# Shaping a minibinder for the thioesterase YigI

An arginine on a loop of the target, with a positive tip and a long stem that other side chains can lie against, marks one edge of this binding site. Beside it lies a patch of phenylalanines and small helical residues. The target is the medium/long-chain acyl-CoA thioesterase YigI from Myxococcota, possibly just one domain of it, and the binder is a helical protein of 89 residues. Every structure here is modelled, and every effect on binding comes from computation rather than experiment.

Target sequence: MQSKDVAPEFAGLARFMEAGIPFNAMLGVHVDRLVRGECVLRIPWNDRLIGDPTRPAVHGGVISMLADTSGGAVCFSMLDNRDDRVSTVDLRVDYLRPGPSQDLLCRAKVIRMGNKVAVTRMEVFAHALPAAGEEGEPIATAQAVYNVVRRSE

Starting binder: DDDDDDDDRRLIRAFQFEAFYVEAVLARYGRRAADDGDDDAEDELEAALRQLERKAEEVLRRLPGNPRAQARVRRELRSLKLRAYLRRQ

In silico complex, binder last:
């Protein structure tokens, strides 16, 4: 059983990320941490995540998906109105090492939250996050740009 | 002081994300109920609505000096409950 560190005001957002988004639910996405501007999401390992069966290695699209949805989650954590929306404009992923047959974790942070544009940074790790204060060796890093649509009326 | 205003904002935000989750469940409710014929979709909606109601009651109880927030919470809760009722028809 994994610890959860979800700020009380984000309990509903965490449920949305885990169960409200059908694709996330299909992949078993868990919210390990969610506070304003920061999150850690996890996909538990299963064999359907394999992309290259000869190595084997995780499908790069799973890594991209996890990075993207983690960036979206931290963007949502910066919003105050439930009718506001976030959609991805650009996602850049640097695949640094093959993804092993282990749980995947993505640590995401908001870099900039503008009125119409947000920027996030993500680090993807296999198995576990590095110890507190350590950089660790991510299997991928990512940066994303999101369009923010605010509904004030 | 500022801490009280921040606590109020966090409580209202908590309600809004519960409402956000209810909307997601409602969007999927008709498809899931028709597809598998079991009660999981209805159970999810009932649980989501119960949590939304609990959070609404908390806002109304803990923010008595904020009638605009209370009115908004009552209106949004009523709207989502009506939408849930209509989807079950």
């Amino acid at each position: 059983m994994q610890s959860k560190d979800v700020a009380p005001e984000f309990a509903g957002l965490a449920r949305f990320m885990e169960a409200g988004i059908p694709f996330n639910a299909m992949l078993g996405v868990h919210v390990d941490r969610l506070v304003r501007g920061e999150c850690v999401l996890r996909i538990p390992w299963n064999d359907r995540l394999i992309g290259d069966p000869t190595r084997p290695a995780v499908h790069g699209g799973v890594i991209s998906m996890l990075a993207d949805t983690s960036g979206g989650a931290v963007c949502f954590s910066m919003l105050d109105n439930r009718d506001d929306r976030v959609s991805t404009v650009d996602l850049r992923v640097d695949y640094l090492r093959p993804g092993p047959s282990q749980d995947l974790l993505c640590r995401a942070k908001v870099i900039r939250m503008g009125n119409k544009v947000a920027v996030t940074r993500m680090e993807v790790f296999a198995h576990a996050l590095p110890a507190a204060g350590e950089e660790g060796e991510p299997i991928a890093t990512a940066q994303a740009v999101y369009n923010v649509v605010r509904r004030s009326e | 002081d500022d801490d009280d205003d921040d606590d109020d904002r966090r409580l209202i935000r908590a309600f809004q994300f519960e409402a956000f989750y209810v909307e997601a469940v409602l969007a999927r409710y008709g498809r899931r109920a028709a597809d598998d014929g079991d009660d999981d979709a209805e159970d999810e909606l009932e649980a989501a609505l119960r949590q939304l109601e609990r959070k609404a009651e908390e806002v109304l109880r803990r923010l008595p000096g904020n009638p605009r927030a209370q009115a908004r919470v009552r209106r949004e809760l009523r709207s989502l409950k009506l939408r849930a009722y209509l989807r079950r028809q």

Binder helix 1 runs across the site, with helix 3 near the arginine, target R82, and helix 2 at the margin. All mutations are in the binder, and each variant is compared with the best design so far.

## The surface around target F16 and R82

Q: What does F20L, in helix 1, do?

A: It is predicted to be beneficial. Binder F20 lies against target F16, F76 and R82. Leucine gives up F76 but keeps the others, and binder Q16 gains a hydrogen bond to target R82. A smaller hydrophobic side chain may let its neighbours settle more comfortably. F20L is carried forward.

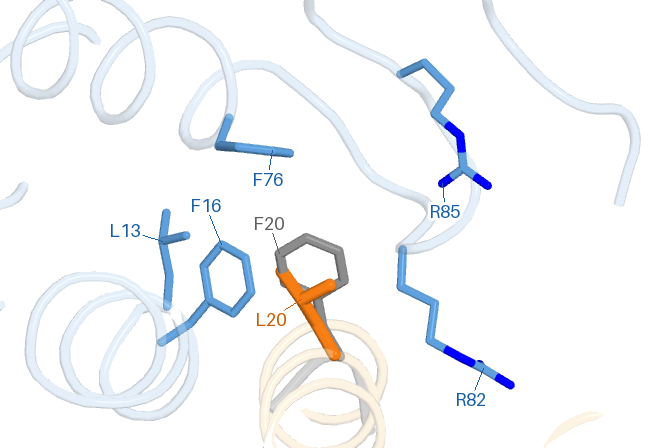
F20L near target F16, F76 and R82, with the old side chain gray, the new one orange and target residues blue. Throughout, dashed lines are the polar contacts of just the one model drawn; a bond that most other predictions lack is treated as absent in the text.

Q: How does E44F, in helix 2, fare?

A: It is predicted to be neutral and is not kept. The glutamate only grazes target A19, and the ring finds no lasting partner.

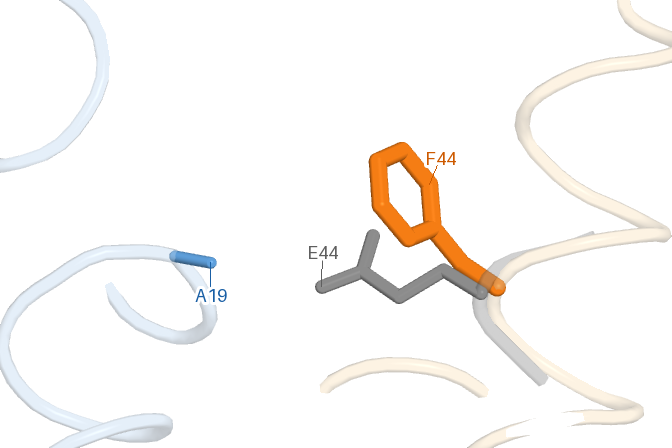
E44F beside target A19.

Q: What happens with R13E and Y21M together?

A: Predicted affinity is far lower, and the variant cannot be placed reliably on the target. Binder R13 normally forms salt bridges with target E9 and D80, so a glutamate would face its own charge. Binder Y21 covers target R15, F16, A19 and G20 with a flat ring that methionine lacks. Either change could be responsible, and both are discarded.

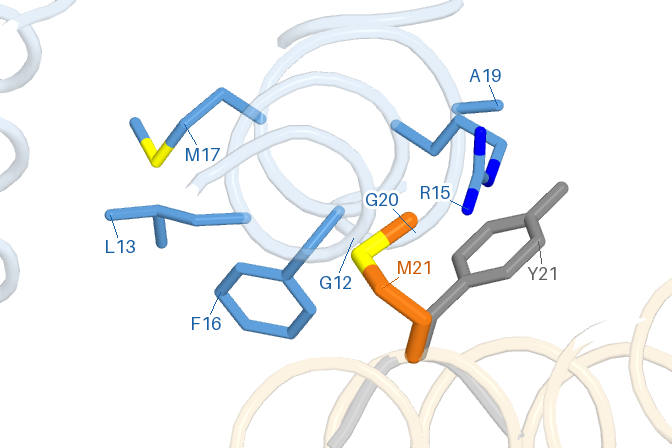
Y21M laid onto the earlier design's pose, near target R15, F16, A19 and G20.

Q: What is the effect of L20V?

A: It is expected to reduce affinity, so leucine stays. Valine still touches target F16 and R82, but binder Q16 and A19 lose their contacts with that arginine. The shorter side chain, which also suits helices less well, may support this corner poorly.

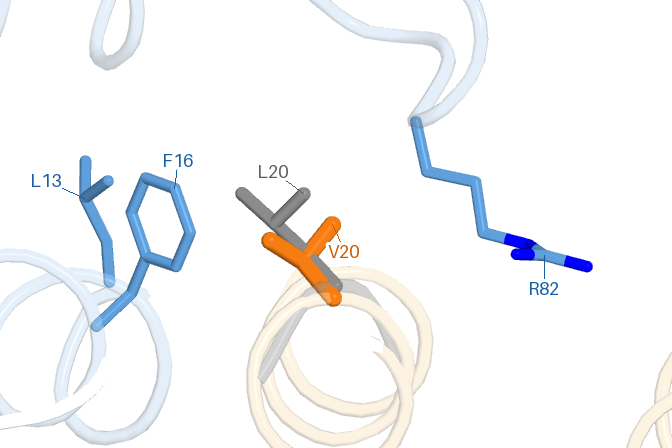
L20V with target L13, F16 and R82.

Q: How do E23D, D43A and E44Q do as a group?

A: The variant is a better predicted binder and becomes the best design so far. Binder D23 keeps the salt bridge to target R82. In helix 2, position 43 stays out of contact, while Q44 donates a hydrogen bond to the backbone of target A19. Elsewhere, binder Q16 loses its bond to target R82, and binder R83 approaches that like charge. The new bond or the removal of acidic charges may help, but no mutation can be credited alone.

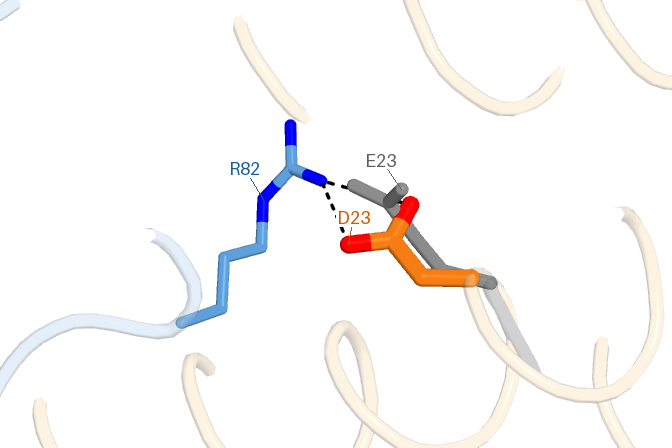
E23D beside target R82.

Q: What comes of R9P, L20K and R72T?

A: Together they are predicted to be neutral, and none is adopted. Binder K20 lies along target F16, F76 and R82 and bonds to the R82 backbone, its long stem perhaps standing in for leucine. Meanwhile, binder position 72 in helix 3 loses its links to target N81 and E153, and position 9 loses a faint touch on target D80. Gains and losses may cancel.

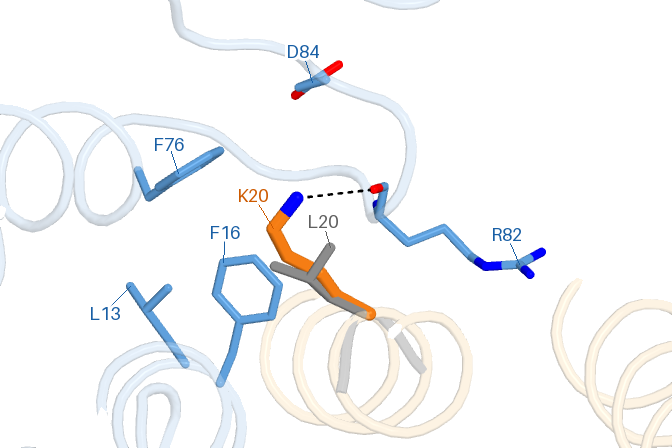
L20K among target F16, F76 and R82.

## Along the target helix, from G12 to P22

Q: What do R9M, A24P and Q44L do together?

A: They are predicted to be strongly deleterious and are dropped. Binder M9 rests on target D80, and L44 loses the bond to target A19. Binder P24 still meets target F16 and G20, but Y21 lets go of target A19 and G20, and binder F17 leaves target F76. Proline interrupts a helix's hydrogen bonding, making it the likeliest cause, though it is not tested alone.

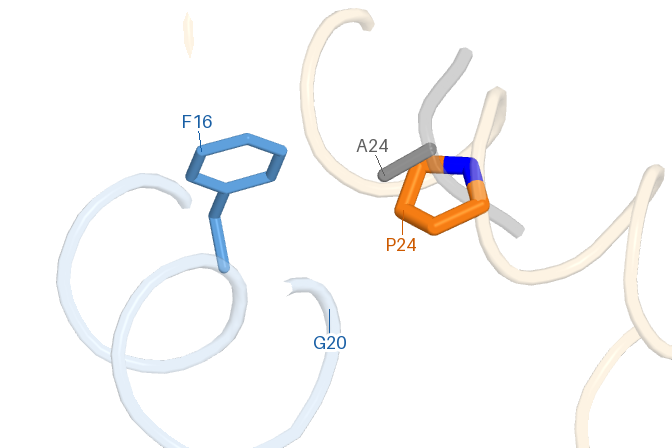
A24P against target F16 and G20.

Q: How does the pair R28N and D40A fare?

A: It is expected to enhance affinity, and both mutations are carried forward. Binder R28 rests on target P22, whereas the shorter asparagine hydrogen-bonds to the backbone of target G20. Position 40 makes no lasting contact either way, and binder Q44 loses its bond to target A19. A compact amide plausibly suits the exposed backbone, although D40A may contribute.

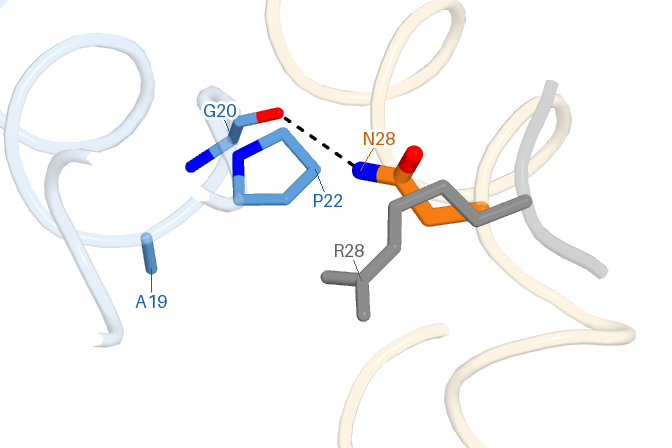
R28N near target A19, G20 and P22.

Q: What follows from E18Q with E57A?

A: Predicted affinity is about the same, so neither is kept. Binder E18 has a salt bridge to target R15 and a hydrogen bond to the backbone of target G12, while glutamine merely brushes G12. Binder position 57 is away from the interface, and L20 regains contact with target R82. The contacts do not clearly explain why the losses cost so little.

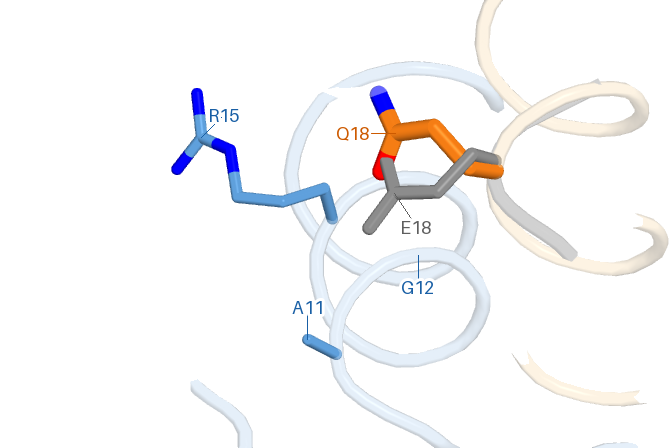
E18Q near target A11, G12 and R15.

Q: What does Q44I change?

A: It is predicted to be neutral and is set aside. Binder Q44 now only skims target A19, and isoleucine makes no lasting contact. Binder F17 also leaves target F76, at no evident cost.

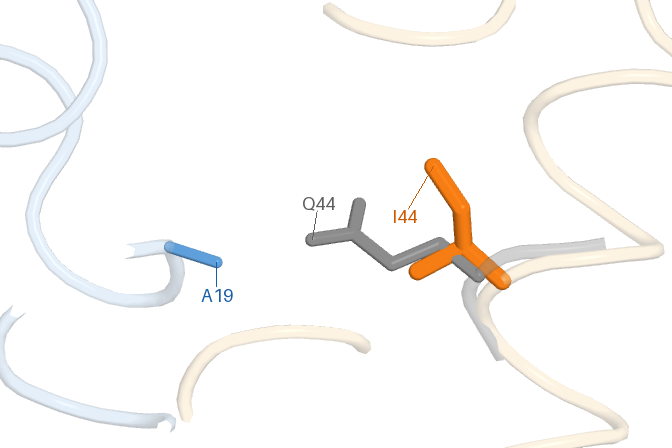
Q44I beside target A19.

Q: And E18Q on its own?

A: Predicted affinity is essentially unchanged, and glutamate stays. Binder Q18 replaces the salt bridge and backbone bond with a hydrogen bond to target R15, while binder R10 gains a salt bridge to target E9. Position 18 appears not to need a charge.

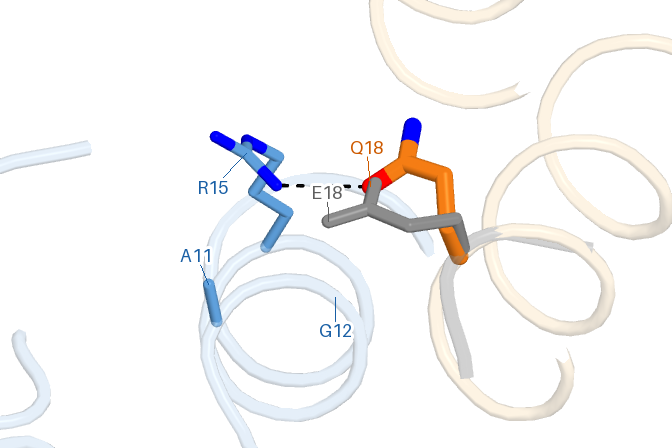
E18Q with target G12 and R15.

## The target's D80 loop and the margins of the site

Q: What is the result of Q16E, A24K and R72A?

A: The variant is a much poorer predicted binder and is discarded. Binder E16 keeps a bond to the backbone of target R82 but no longer lies against target D80 and N81, perhaps repelled by the aspartate. Binder A72 cannot bond to target N81. Binder K24 puts a long, charged side chain against target F16 and G20, where alanine fits closely, and binder F17 and E18 lose contacts with target F76 and G12, respectively. Crowding and repulsion are both plausible, and these mutations cannot be separated.

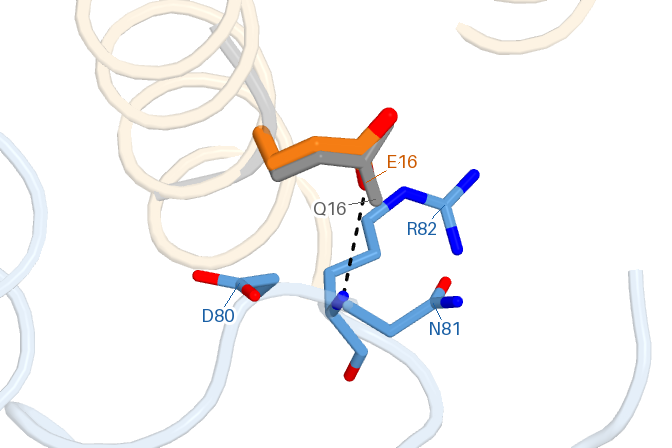
Q16E beside target D80, N81 and R82.

Q: How does Q51T, in helix 2, fare?

A: It is predicted to be neutral and is not kept. Both side chains only just reach target R15, so little is at stake.

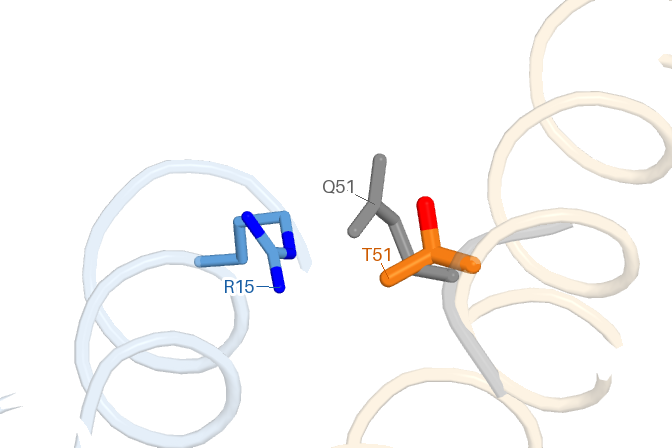
Q51T near target R15.

Q: What about L80R, in helix 3?

A: Predicted affinity is lower, so leucine remains. Binder L80 rests against target R82, and the mutation replaces that packing with a nearby positive charge. Binder Q16 also shifts from target D80 and N81 toward R82. Repulsion between the arginines is the likely explanation.

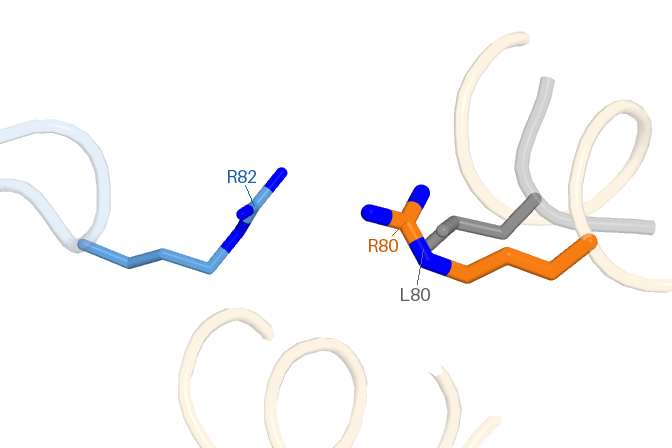
L80R beside target R82.

Q: What does A69G, also in helix 3, do?

A: It is predicted to be neutral and is left out. Neither residue holds a contact with the target, and small shifts along binder helix 1 seem to have no net effect.

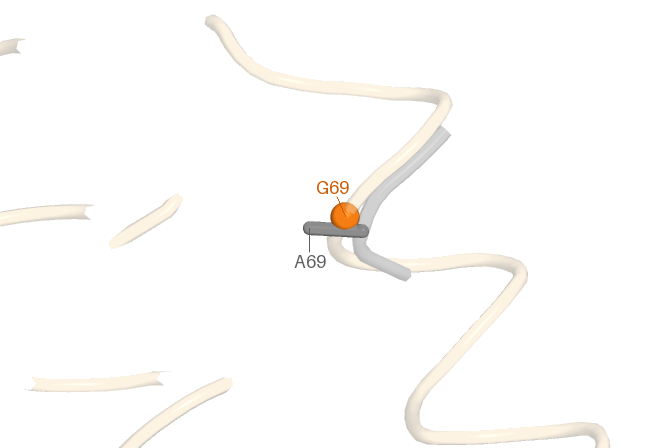
A69G, with no target residue close enough to be drawn.

Q: How do D6E and L77H fare together?

A: Predicted affinity hardly moves, and neither is adopted. These positions, in helices 1 and 3, have no lasting target contact before or after.

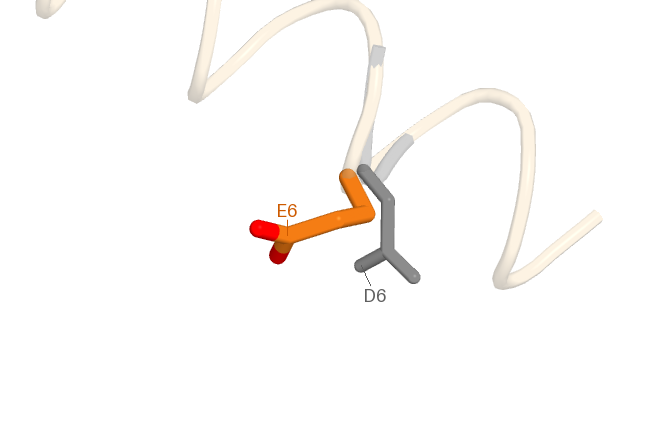
D6E, with no target residue near enough to show.

## Across binder helices 1 and 2

Q: What happens with R10N, L20Q and Y21E?

A: They are expected to reduce affinity sharply, and no dependable binding arrangement emerges. In the best design so far, binder R10 lies on target E9, while L20 and Y21 cover target F16. Putting an amide and an acid over that ring probably removes much of the hydrophobic burial, though each mutation's share is unknown. All are dropped.

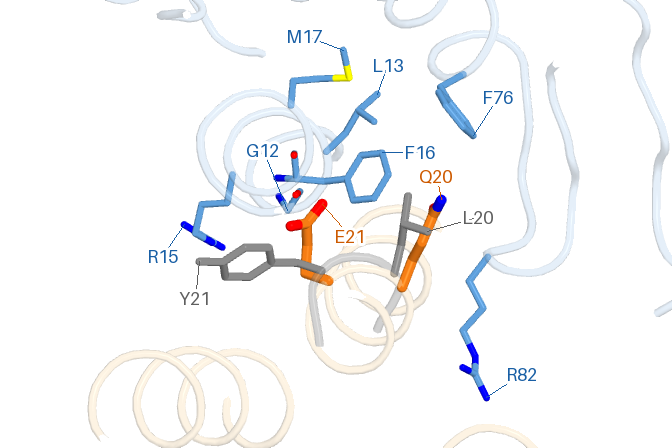
Y21E and L20Q laid onto the earlier design's pose, near target R15, F16, F76 and R82.

Q: What is the effect of K55V, in helix 2?

A: It is predicted to be neutral and is not kept. Neither side chain engages the target, and an added contact between binder E18 and target G12 brings no evident gain.

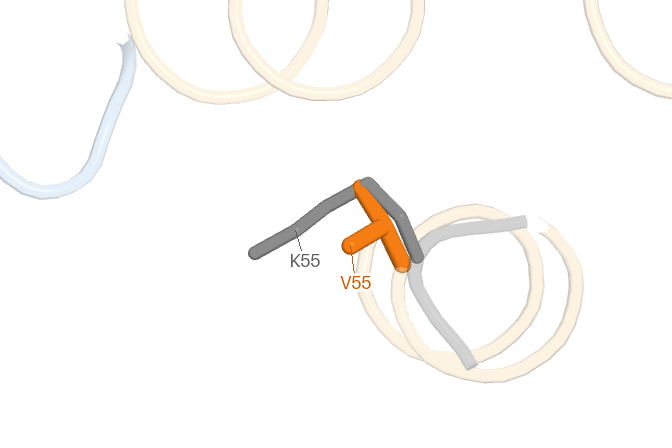
K55V, with no target residue close enough to be drawn.

## What the target wants

The best design overall carries F20L, E23D, R28N, D40A, D43A and E44Q. It is a far better predicted binder than the starting design, and its interface is modelled with confidence.

Final binder: DDDDDDDDRRLIRAFQFEALYVDAVLANYGRRAADDGDDAAEAQLEAALRQLERKAEEVLRRLPGNPRAQARVRRELRSLKLRAYLRRQ

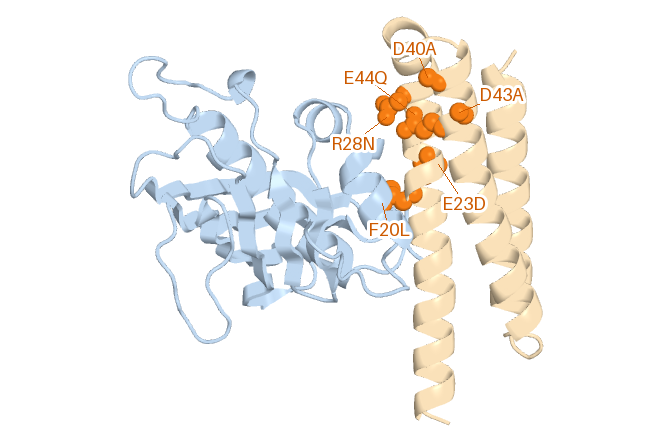
The final complex, with the target pale blue, the binder pale orange and side chains that differ from the start as orange spheres.

The predictions favor a binder whose helix 1 covers the target's hydrophobic patch. Binder F17 lies over target F10, G12, L13 and F76, while L20, Y21 and A24 surround target F16. Leucine is preferred to phenylalanine or valine at position 20. A ring at 21 and a small residue at 24 also appear favored, although that evidence comes from combined mutations.

Around this core, the favored design matches the target's polar groups. Binder R13 pairs with target E9 and D80, uncharged Q16 lies along the D80 loop, and N28 bonds to the backbone of target G20. Target R82 meets the binder's acidic D23 and E76 and its hydrophobic L80. Binder position 18 accepts an acid or an amide, and swaps at 44, 51 and 55 on their own change little.

The predictions argue against a positive charge at binder position 80 and valine at 20. Less certainly, they warn against proline or a long side chain at 24, acids at 13 or 16, and giving up the aromatic ring at 21.